# Mutating a minibinder against a DUF4123 protein

The binder covers a patch on a DUF4123 domain-containing protein from Gilliamella apis. A loop with exposed backbone groups leads into a short strand, lysines from neighbouring strands lie alongside, and the start of a helix presents a leucine and another lysine. The starting design, an 82-residue minibinder, meets this surface with its second and third helices.

Target: MMEKQRLPKLPISESKNEKNTSLKLYAIIDCAHFDKDFYQSLIQNPMLTAESLFMRTLDEESAEAGPLLIKLNPEQDQDLIEKLQDIEQKKPAIVWLWSDKSFLKLADNILKPLLYGELEDGQKILIRYYDPRCIKGILEVLKENEGSAKKLAHIKAWAFKYNDEYSYLV

Starting design: MRLLTEEEEREFREFLRKLSPRIREKFLRYLRNFLIQGKISYEKLLQTLEEFEEDLKDDAEDEDNRHQAEIFDDFIRRLRNR

A model of the two together, with the target as the first chain:
Amino acid sequence: MMEKQRLPKLPISESKNEKNTSLKLYAIIDCAHFDKDFYQSLIQNPMLTAESLFMRTLDEESAEAGPLLIKLNPEQDQDLIEKLQDIEQKKPAIVWLWSDKSFLKLADNILKPLLYGELEDGQKILIRYYDPRCIKGILEVLKENEGSAKKLAHIKAWAFKYNDEYSYLV
Amino acid sequence: MRLLTEEEEREFREFLRKLSPRIREKFLRYLRNFLIQGKISYEKLLQTLEEFEEDLKDDAEDEDNRHQAEIFDDFIRRLRNR
């Protein structure tokens, strides 16, 4: 049986005095892999900051089956983190990320705007950066666009498991 | 788990009146995501206030956001001291 891998720790970065900020741990759960009870248990937990990234977007009616952003405190939420790590061993449903931005700025100003791209004919498409099966290639493409790259710069690291391989992208 | 007392509800309404209309509307829209049967627990309200204050401080170079964050901080302190 494979040992459960802990999330890689970011190097304790010495803040260089532009902001007194520390990196915050977030996870995105692809709720399409679960039933509505799983989504509702997270949303209704009074001790957990969580919101579907589909809320107030083109896909709002699918919020319960969409990417759910949650904020995690590594010191207080270890049980939930371990549960999510168990899930990612079995389902391509978890993406971890670190940012110095608040939950609201990360959700509304960075992640939700990155959900949508546009084809040459004007057709909107959903950019599934929250899917461990395709996130690596998606991030490479998004970095080629100046607007998307500027948003991505606020996410200092990503982690996800796919094909029995744990990836950590900075 | 616990609901707000009548006094805490009065202070919450006073807090809302102190906010700029833009920040008040943004905060209430965010708060609405966490209502259960039209109500919010004391613990969830505190968490929501702290998260929104953190959001305002993320843009602290804006003097208006700093002022609004102080209004949040004052109310959070009053709730915790009861």
């Amino acid at each position: 049986m494979m040992e459960k891998q802990r999330l890689p720790k970011l190097p304790i970065s010495e803040s260089k005095n532009e902001k007194n900020t520390s990196l915050k741990l977030y996870a995105i759960i692809d709720c399409a892999h679960f039933d509505k009870d799983f989504y509702q248990s997270l949303i209704q937990n009074p001790m957990l900051t969580a919101e579907s990234l589909f809320m107030r977007t083109l896909d709002e009616e699918s919020a319960e089956a969409g990417p759910l952003l949650i904020k995690l405190n590594p010191e207080q939420d270890q049980d939930l983190i371990e549960k999510l790590q168990d899930i990612e061993q079995k389902k391509p449903a978890i993406v971890w990320l670190w940012s110095d931005k608040s939950f609201l700025k990360l959700a509304d100003n960075i992640l939700k705007p990155l959900l949508y791209g546009e084809l040459e004919d004007g057709q909107k498409i959903l950019i599934r950066y929250y899917d461990p099966r395709c996130i690596k290639g998606i991030l490479e493409v998004l970095k080629e666009n100046e607007g998307s790259a500027k948003k991505l710069a606020h996410i200092k690291a990503w982690a996800f498991k796919y094909n029995d391989e744990y990836s950590y992208l900075v | 788990m616990r609901l707000l007392t009548e006094e805490e509800e009065r202070e919450f309404r006073e807090f809302l009146r102190k906010l700029s209309p833009r920040i008040r509307e943004k905060f209430l829209r965010y708060l609405r995501n966490f209502l259960i049967q039209g109500k919010i627990s004391y613990e969830k309200l505190l968490q929501t206030l702290e998260e929104f204050e953190e959001d305002l401080k993320d843009d602290a170079e804006d003097e208006d956001n700093r002022h609004q964050a102080e209004i949040f901080d004052d109310f959070i302190r009053r709730l915790r001291n009861r």

All structures and binding outcomes here are computer predictions, not measurements. Each mutant is compared with the parent, meaning the best design up to that point.

Mutant 1. Binder aspartate 55 goes to arginine and aspartate 58 to tryptophan, both in the third helix. Asp55 touches target Ser102, Leu104 and Lys105, forming a salt bridge with the last, while Asp58 touches Ser102 and Lys105. Predicted binding is about unchanged, and the parent stays. The binder docks differently, with Arg55 reaching target Met47, Gln76 and Asp77, and Trp58 lying against Lys71, Leu72 and Asn73. The new contacts may simply offset those given up.

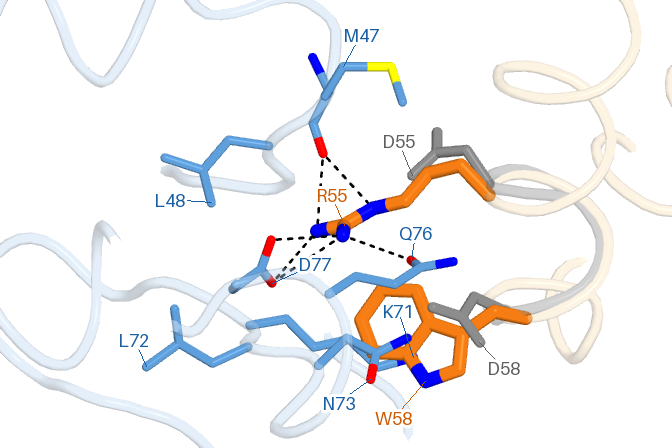
Aspartate 55 to arginine and aspartate 58 to tryptophan near target Met47, Lys71 and Asp77, with the old binder laid onto the new pose (old side chains gray, new ones orange, target residues blue). The close-ups each come from a single predicted structure, whose polar contacts are dashed; the text counts only contacts that most of the models share.

Mutant 2. Glutamine 47 to arginine alters a third-helix residue that hydrogen bonds to target Thr49. The result is a predicted gain, and this becomes the parent. Arg47 hydrogen bonds to the backbone of target Met47 and rests along Met47, Leu48 and Thr49. Arginine probably suits this loop because its long stem covers surface while its tip donates a hydrogen bond.

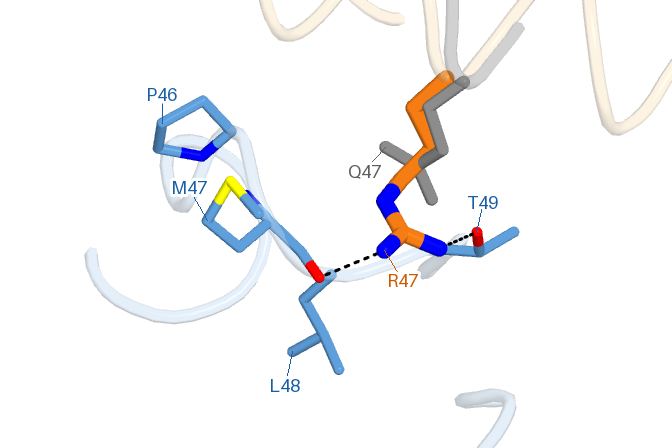
Glutamine 47 to arginine beside target Met47, Leu48 and Thr49.

Mutant 3. In the binder's second helix, lysine 26 to tyrosine replaces a residue with no lasting target contact. A predicted gain follows, and the mutation is kept. Tyr26 sits against target Asp108 and hydrogen bonds to it. A rigid ring tipped with a hydroxyl likely holds this contact more steadily than a flexible lysine can.

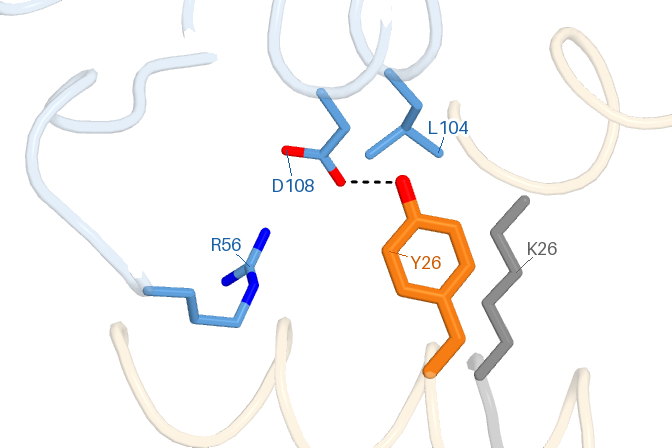
Lysine 26 to tyrosine with target Arg56, Leu104 and Asp108.

Mutant 4. Binder glutamate 43 to alanine is paired with glutamate 54 to tyrosine. Glu43 leans on target Pro46, and Glu54 forms salt bridges with target Lys24 and Lys71. The predicted loss is large, so both are dropped. Ala43 still touches Pro46, but Tyr54 only lies against target Ser102, and binder Tyr26 loses its hydrogen bond to Asp108. Leaving two lysines without this acidic partner is a plausible cause, though neither mutation is tested alone.

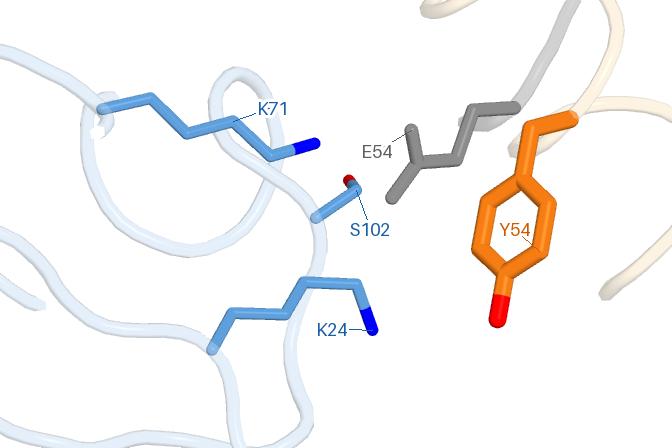
Glutamate 54 to tyrosine with target Lys24, Lys71 and Ser102.

Mutant 5. Lysine 44 to glycine removes a third-helix side chain that hydrogen bonds to the backbone of target Ile43, Asn45 and Leu48. This brings a large predicted loss, and the parent stands. The mutant has no reliable docked position from which to read contacts. Glycine may leave a gap against the target loop, and its flexibility may also weaken the binder's helix.

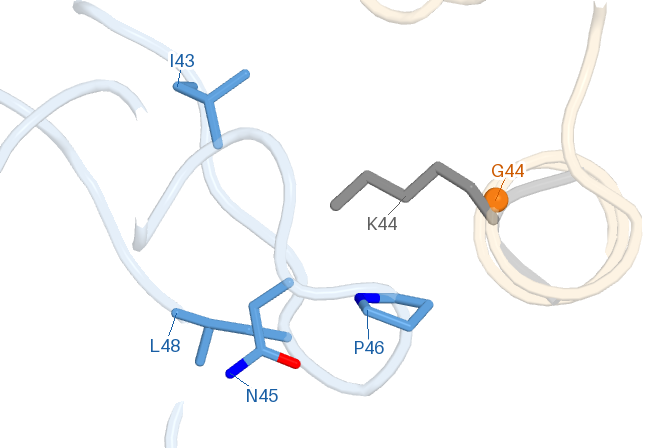
Lysine 44 to glycine, laid onto the earlier design's pose, near target Ile43, Asn45, Pro46 and Leu48.

Mutant 6. The binder takes glutamate 43 to lysine and arginine 47 to histidine. Glu43 contacts target Pro46, while Arg47 lies against target Met47 and bonds to its backbone. Together they give a predicted loss and are discarded. Lys43 only grazes Pro46, and His47 contacts and hydrogen bonds to Thr49 instead of Met47. Histidine may be too short to reach the loop backbone, but the lysine could also contribute.

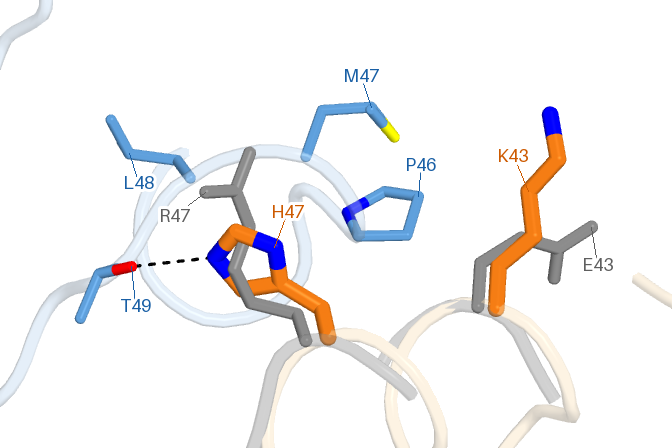
Arginine 47 to histidine and glutamate 43 to lysine along target Pro46 to Thr49.

Mutant 7. Two second-helix mutations come together, tyrosine 26 to lysine and phenylalanine 34 to tyrosine. Tyr26 bonds to target Asp108, and Phe34 rests on target Ile43. The outcome is a predicted loss, and neither is kept. Tyr34 makes a hydrogen bond to the backbone of target Ala50, but Lys26 merely brushes target Leu104. Since this reverses mutant 3, the missing Asp108 contact is the likelier cause.

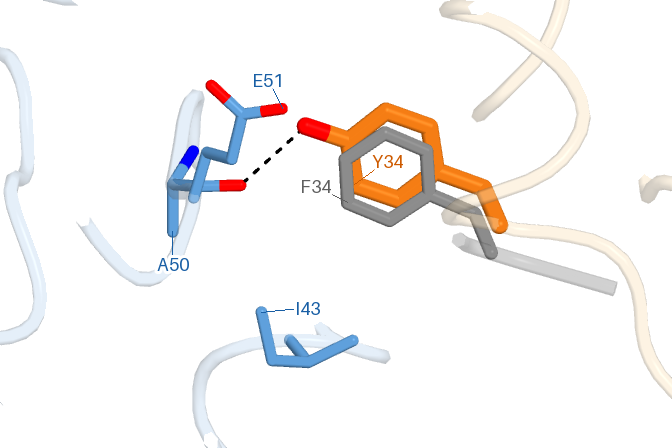
Phenylalanine 34 to tyrosine with target Ile43, Ala50 and Glu51.

Mutant 8. Arginine 29 to glutamine accompanies phenylalanine 34 to tyrosine in the binder's second helix. Arg29 presses against target Arg56, a like charge, and Phe34 contacts target Ile43. This pair yields a predicted gain and becomes the parent. Gln29 hardly meets Arg56, while Tyr34 keeps Ile43, adds contact with target Ala50 and hydrogen bonds to its backbone. Relief of charge repulsion and the added bond could each help; their shares are unknown.

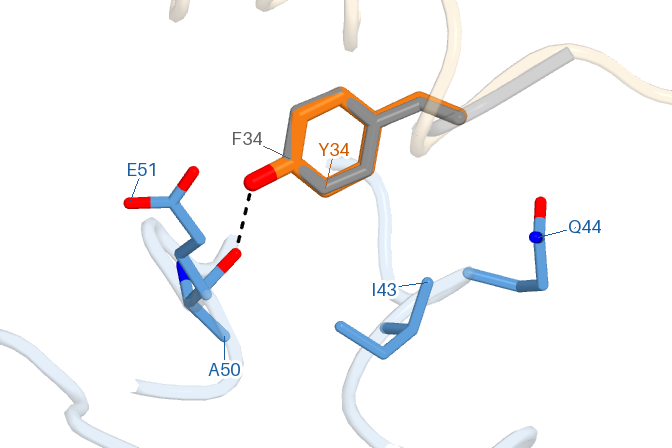
Phenylalanine 34 to tyrosine among target Ile43, Gln44, Ala50 and Glu51.

Mutant 9. Binder glutamate 51 to serine and phenylalanine 52 to valine shorten two third-helix neighbours. Glu51 hydrogen bonds to target Thr49 and forms a salt bridge with Lys71, and Phe52 rests on target Leu104. A large predicted loss leaves the parent in place. The binder shifts to another pose, where Ser51 bonds to the backbone of target Pro46 and Val52 finds no consistent partner. Losing a charge pair and a hydrophobic contact together probably unseats the helix.

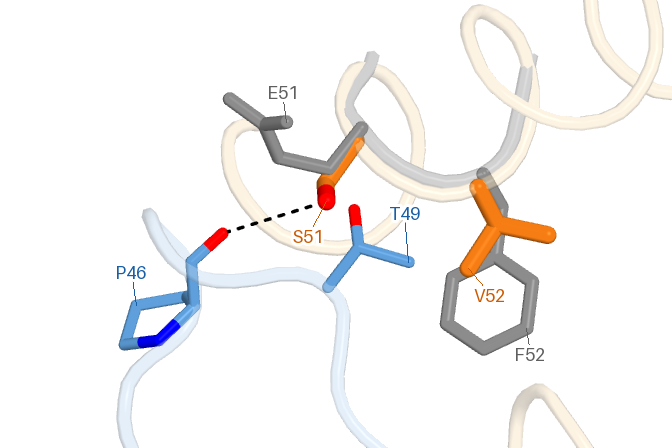
Glutamate 51 to serine and phenylalanine 52 to valine near target Pro46 and Thr49, with the old binder laid onto the new pose.

Mutant 10. The binder's second helix receives glutamine 29 to alanine and asparagine 33 to glutamine. Gln29 skims target Arg56, while Asn33 hydrogen bonds to target Glu51 and touches Met55. There is a predicted gain, and both carry forward. Ala29 remains at the fringe, and Gln33 keeps the old contacts while also fitting against target Glu51. The longer amide may fit better, and both new residues tend to favor a helix, so neither can take sole credit.

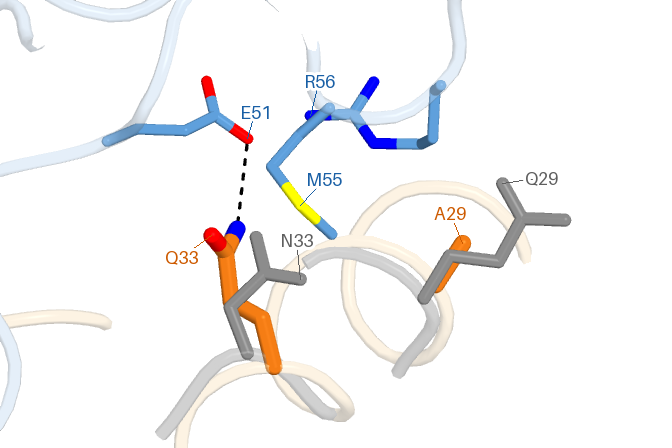
Asparagine 33 to glutamine and glutamine 29 to alanine with target Glu51, Met55 and Arg56.

Mutant 11. Binder lysine 44 to methionine is combined with glutamate 51 to asparagine. Lys44 bonds to the backbone of target Ile43, Asn45 and Leu48, and Glu51 engages target Thr49 and Lys71. The mutant shows a large predicted loss and is set aside. Met44 lies against target Pro46, and Asn51 retains only the hydrogen bond to Thr49. Giving up the loop bonds and the salt bridge at once may leave the third helix too loosely held.

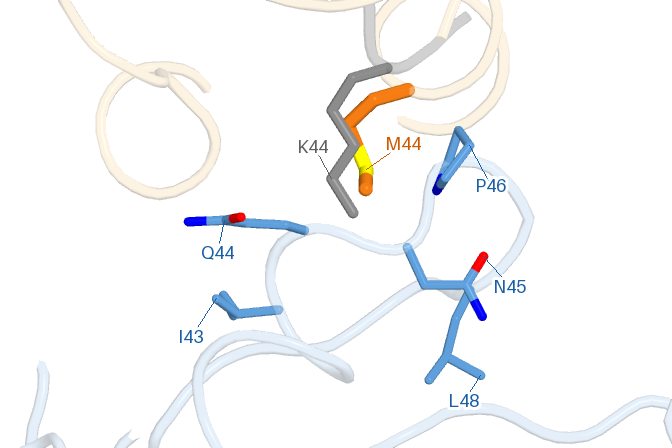
Lysine 44 to methionine beside the target stretch from Ile43 to Leu48.

Mutant 12. Isoleucine 36 to valine, in a binder loop, joins glutamate 51 to asparagine. Ile36 has no regular target contact, while binder Glu51 bonds to target Thr49 and pairs with Lys71. A predicted loss results, so the parent stays. Val36 just reaches target Gln44, and Asn51 keeps its contacts with Thr49 but forms no salt bridge. The missing charge is the more likely explanation.

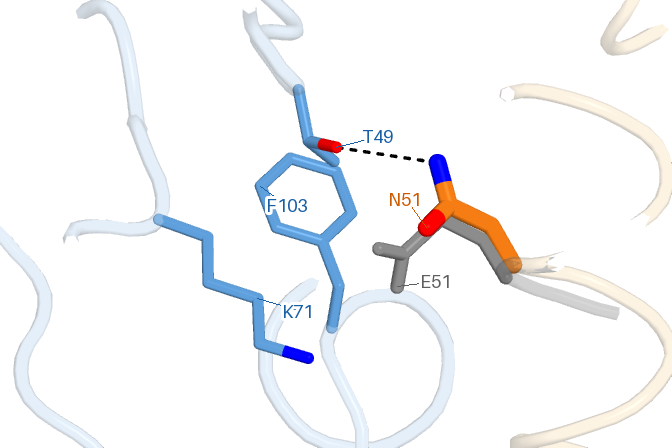
Glutamate 51 to asparagine with target Thr49, Lys71 and Phe103.

Mutant 13. Arginine 47 to phenylalanine replaces the binder residue that runs along target Met47, Leu48 and Thr49 and bonds to the Met47 backbone. It comes out as a predicted loss and is not kept. Phe47 covers the same residues but cannot donate the hydrogen bond. With mutants 2 and 6, this suggests that the position benefits from a long, polar-tipped side chain, and that coverage alone falls short.

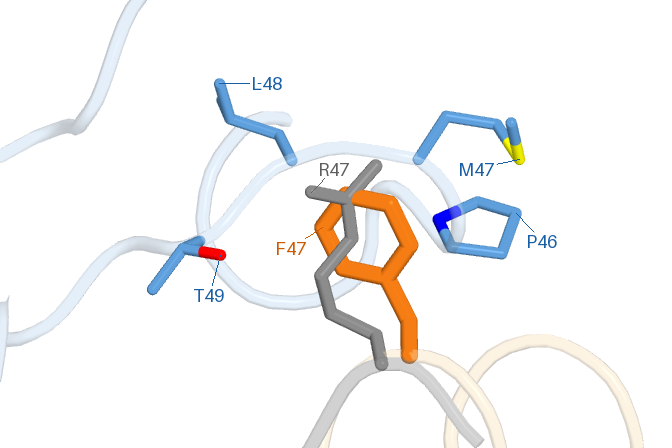
Arginine 47 to phenylalanine against target Met47, Leu48 and Thr49.

Mutant 14. Binder glutamate 51 to asparagine is made alone, at the residue that bonds to target Thr49 and pairs with Lys71. The prediction is a loss, and the parent is retained. Asn51 still touches and hydrogen bonds to Thr49, which points to the vanished Lys71 salt bridge as the cost. This mutation could by itself account for the loss in mutant 12.

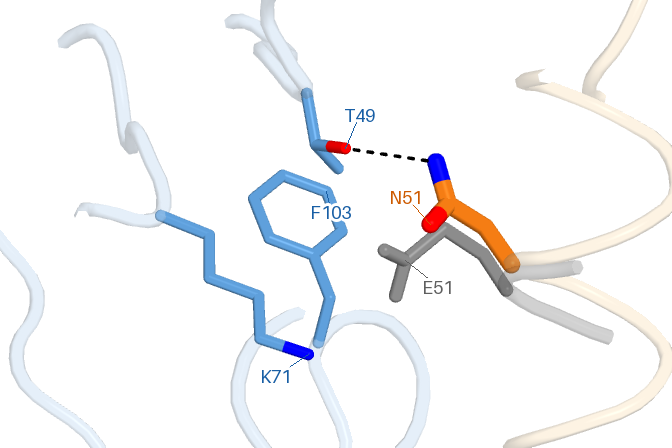
Glutamate 51 to asparagine near target Thr49, Lys71 and Phe103.

Mutant 15. Binder phenylalanine 52 to leucine comes with aspartate 59 to histidine, in the loop after the third helix. Phe52 contacts target Leu104, and Asp59 forms a salt bridge with target Lys105. The pair is dropped after a predicted loss. Leu52 still meets Leu104 and His59 hydrogen bonds to Lys105, but the salt bridges to that lysine from both position 59 and binder Asp55 disappear. Weaker charge pairing may be responsible, as may the smaller side chain at 52.

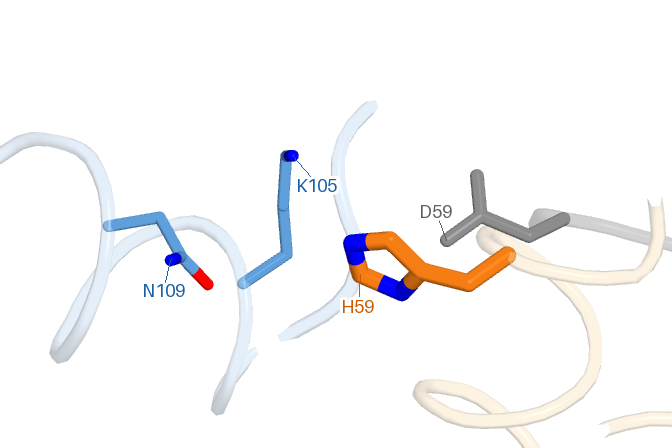
Aspartate 59 to histidine with target Lys105 and Asn109.

Mutant 16. Leucine 3 to proline, near the binder's N-terminus, is made with aspartate 55 to tyrosine. Leu3 has no persistent target contact; Asp55 bonds to target Ser102, touches Leu104 and pairs with Lys105. Neither gain nor loss is predicted, so the parent stays. Pro3 also makes no steady contact, while Tyr55 lies across Leu104 and Lys105. The ring's coverage may compensate for the polar bonds it gives up.

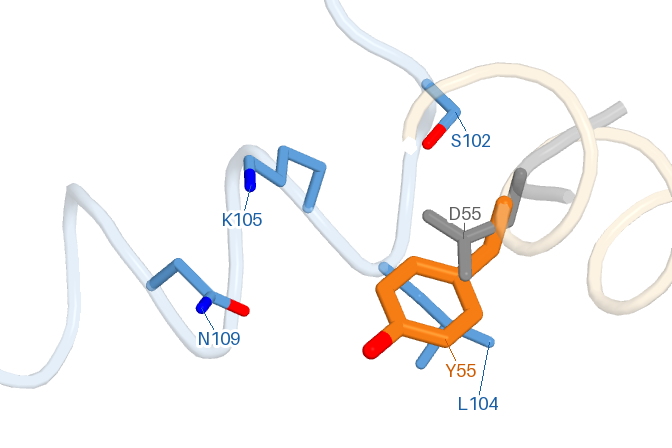
Aspartate 55 to tyrosine with target Ser102, Leu104, Lys105 and Asn109.

Mutant 17. Binder lysine 44 to methionine is made alone, at the residue bonded to the backbone of target Ile43, Asn45 and Leu48. Predicted binding holds about level, and the parent is kept. Met44 nestles against target Gln44 and Pro46, and binder Arg47 moves its backbone bond from Met47 to Leu48. The lysine's hydrogen bonds thus seem replaceable by a long side chain that fills the space, which glycine cannot do. Yet the same mutation deepens the predicted loss from asparagine 51 (mutants 11 and 14), so this tolerance appears to depend on binder Glu51.

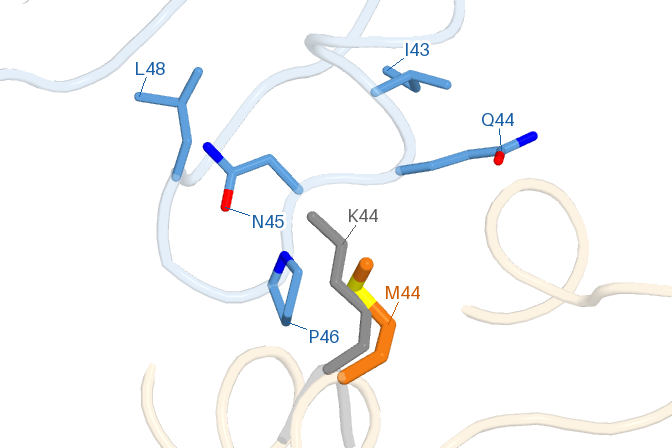
Lysine 44 to methionine with target Ile43, Gln44, Asn45, Pro46 and Leu48.

The best design is mutant 10, with a large predicted gain over the start and a confidently modelled interface. It carries lysine 26 to tyrosine, arginine 29 to alanine, asparagine 33 to glutamine, phenylalanine 34 to tyrosine and glutamine 47 to arginine.

Final design: MRLLTEEEEREFREFLRKLSPRIREYFLAYLRQYLIQGKISYEKLLRTLEEFEEDLKDDAEDEDNRHQAEIFDDFIRRLRNR

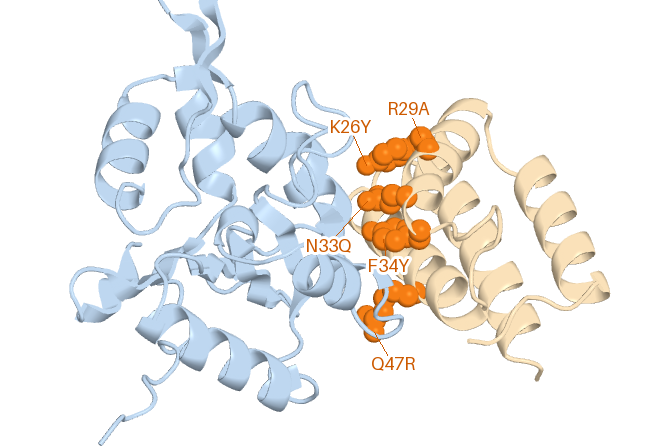
The final complex, with the target pale blue, the binder pale orange and side chains that differ from the start as orange spheres.

The predictions favor a binder whose third helix offers acids to the target's lysines and long side chains to its loop. The clearest preferences are glutamate at binder position 51, facing target Lys71, and arginine at 47, reaching the loop backbone. Position 44 accepts lysine or methionine while Glu51 is present. Binder Glu54 facing target Lys24 and Lys71, Phe52 on Leu104 and Asp59 by Lys105 look worth keeping, though each is only mutated alongside another residue. Position 55 appears more tolerant.

On the second helix, the predictions favor tyrosine at 26 to meet target Asp108. With evidence only from paired mutations, they also favor an uncharged residue at 29 beside target Arg56, glutamine at 33 against target Glu51 and Met55, and tyrosine at 34 between Ile43 and the Ala50 backbone. They argue against glycine at 44, phenylalanine at 47 and removing the acid at 51, especially when position 44 or 52 changes with it.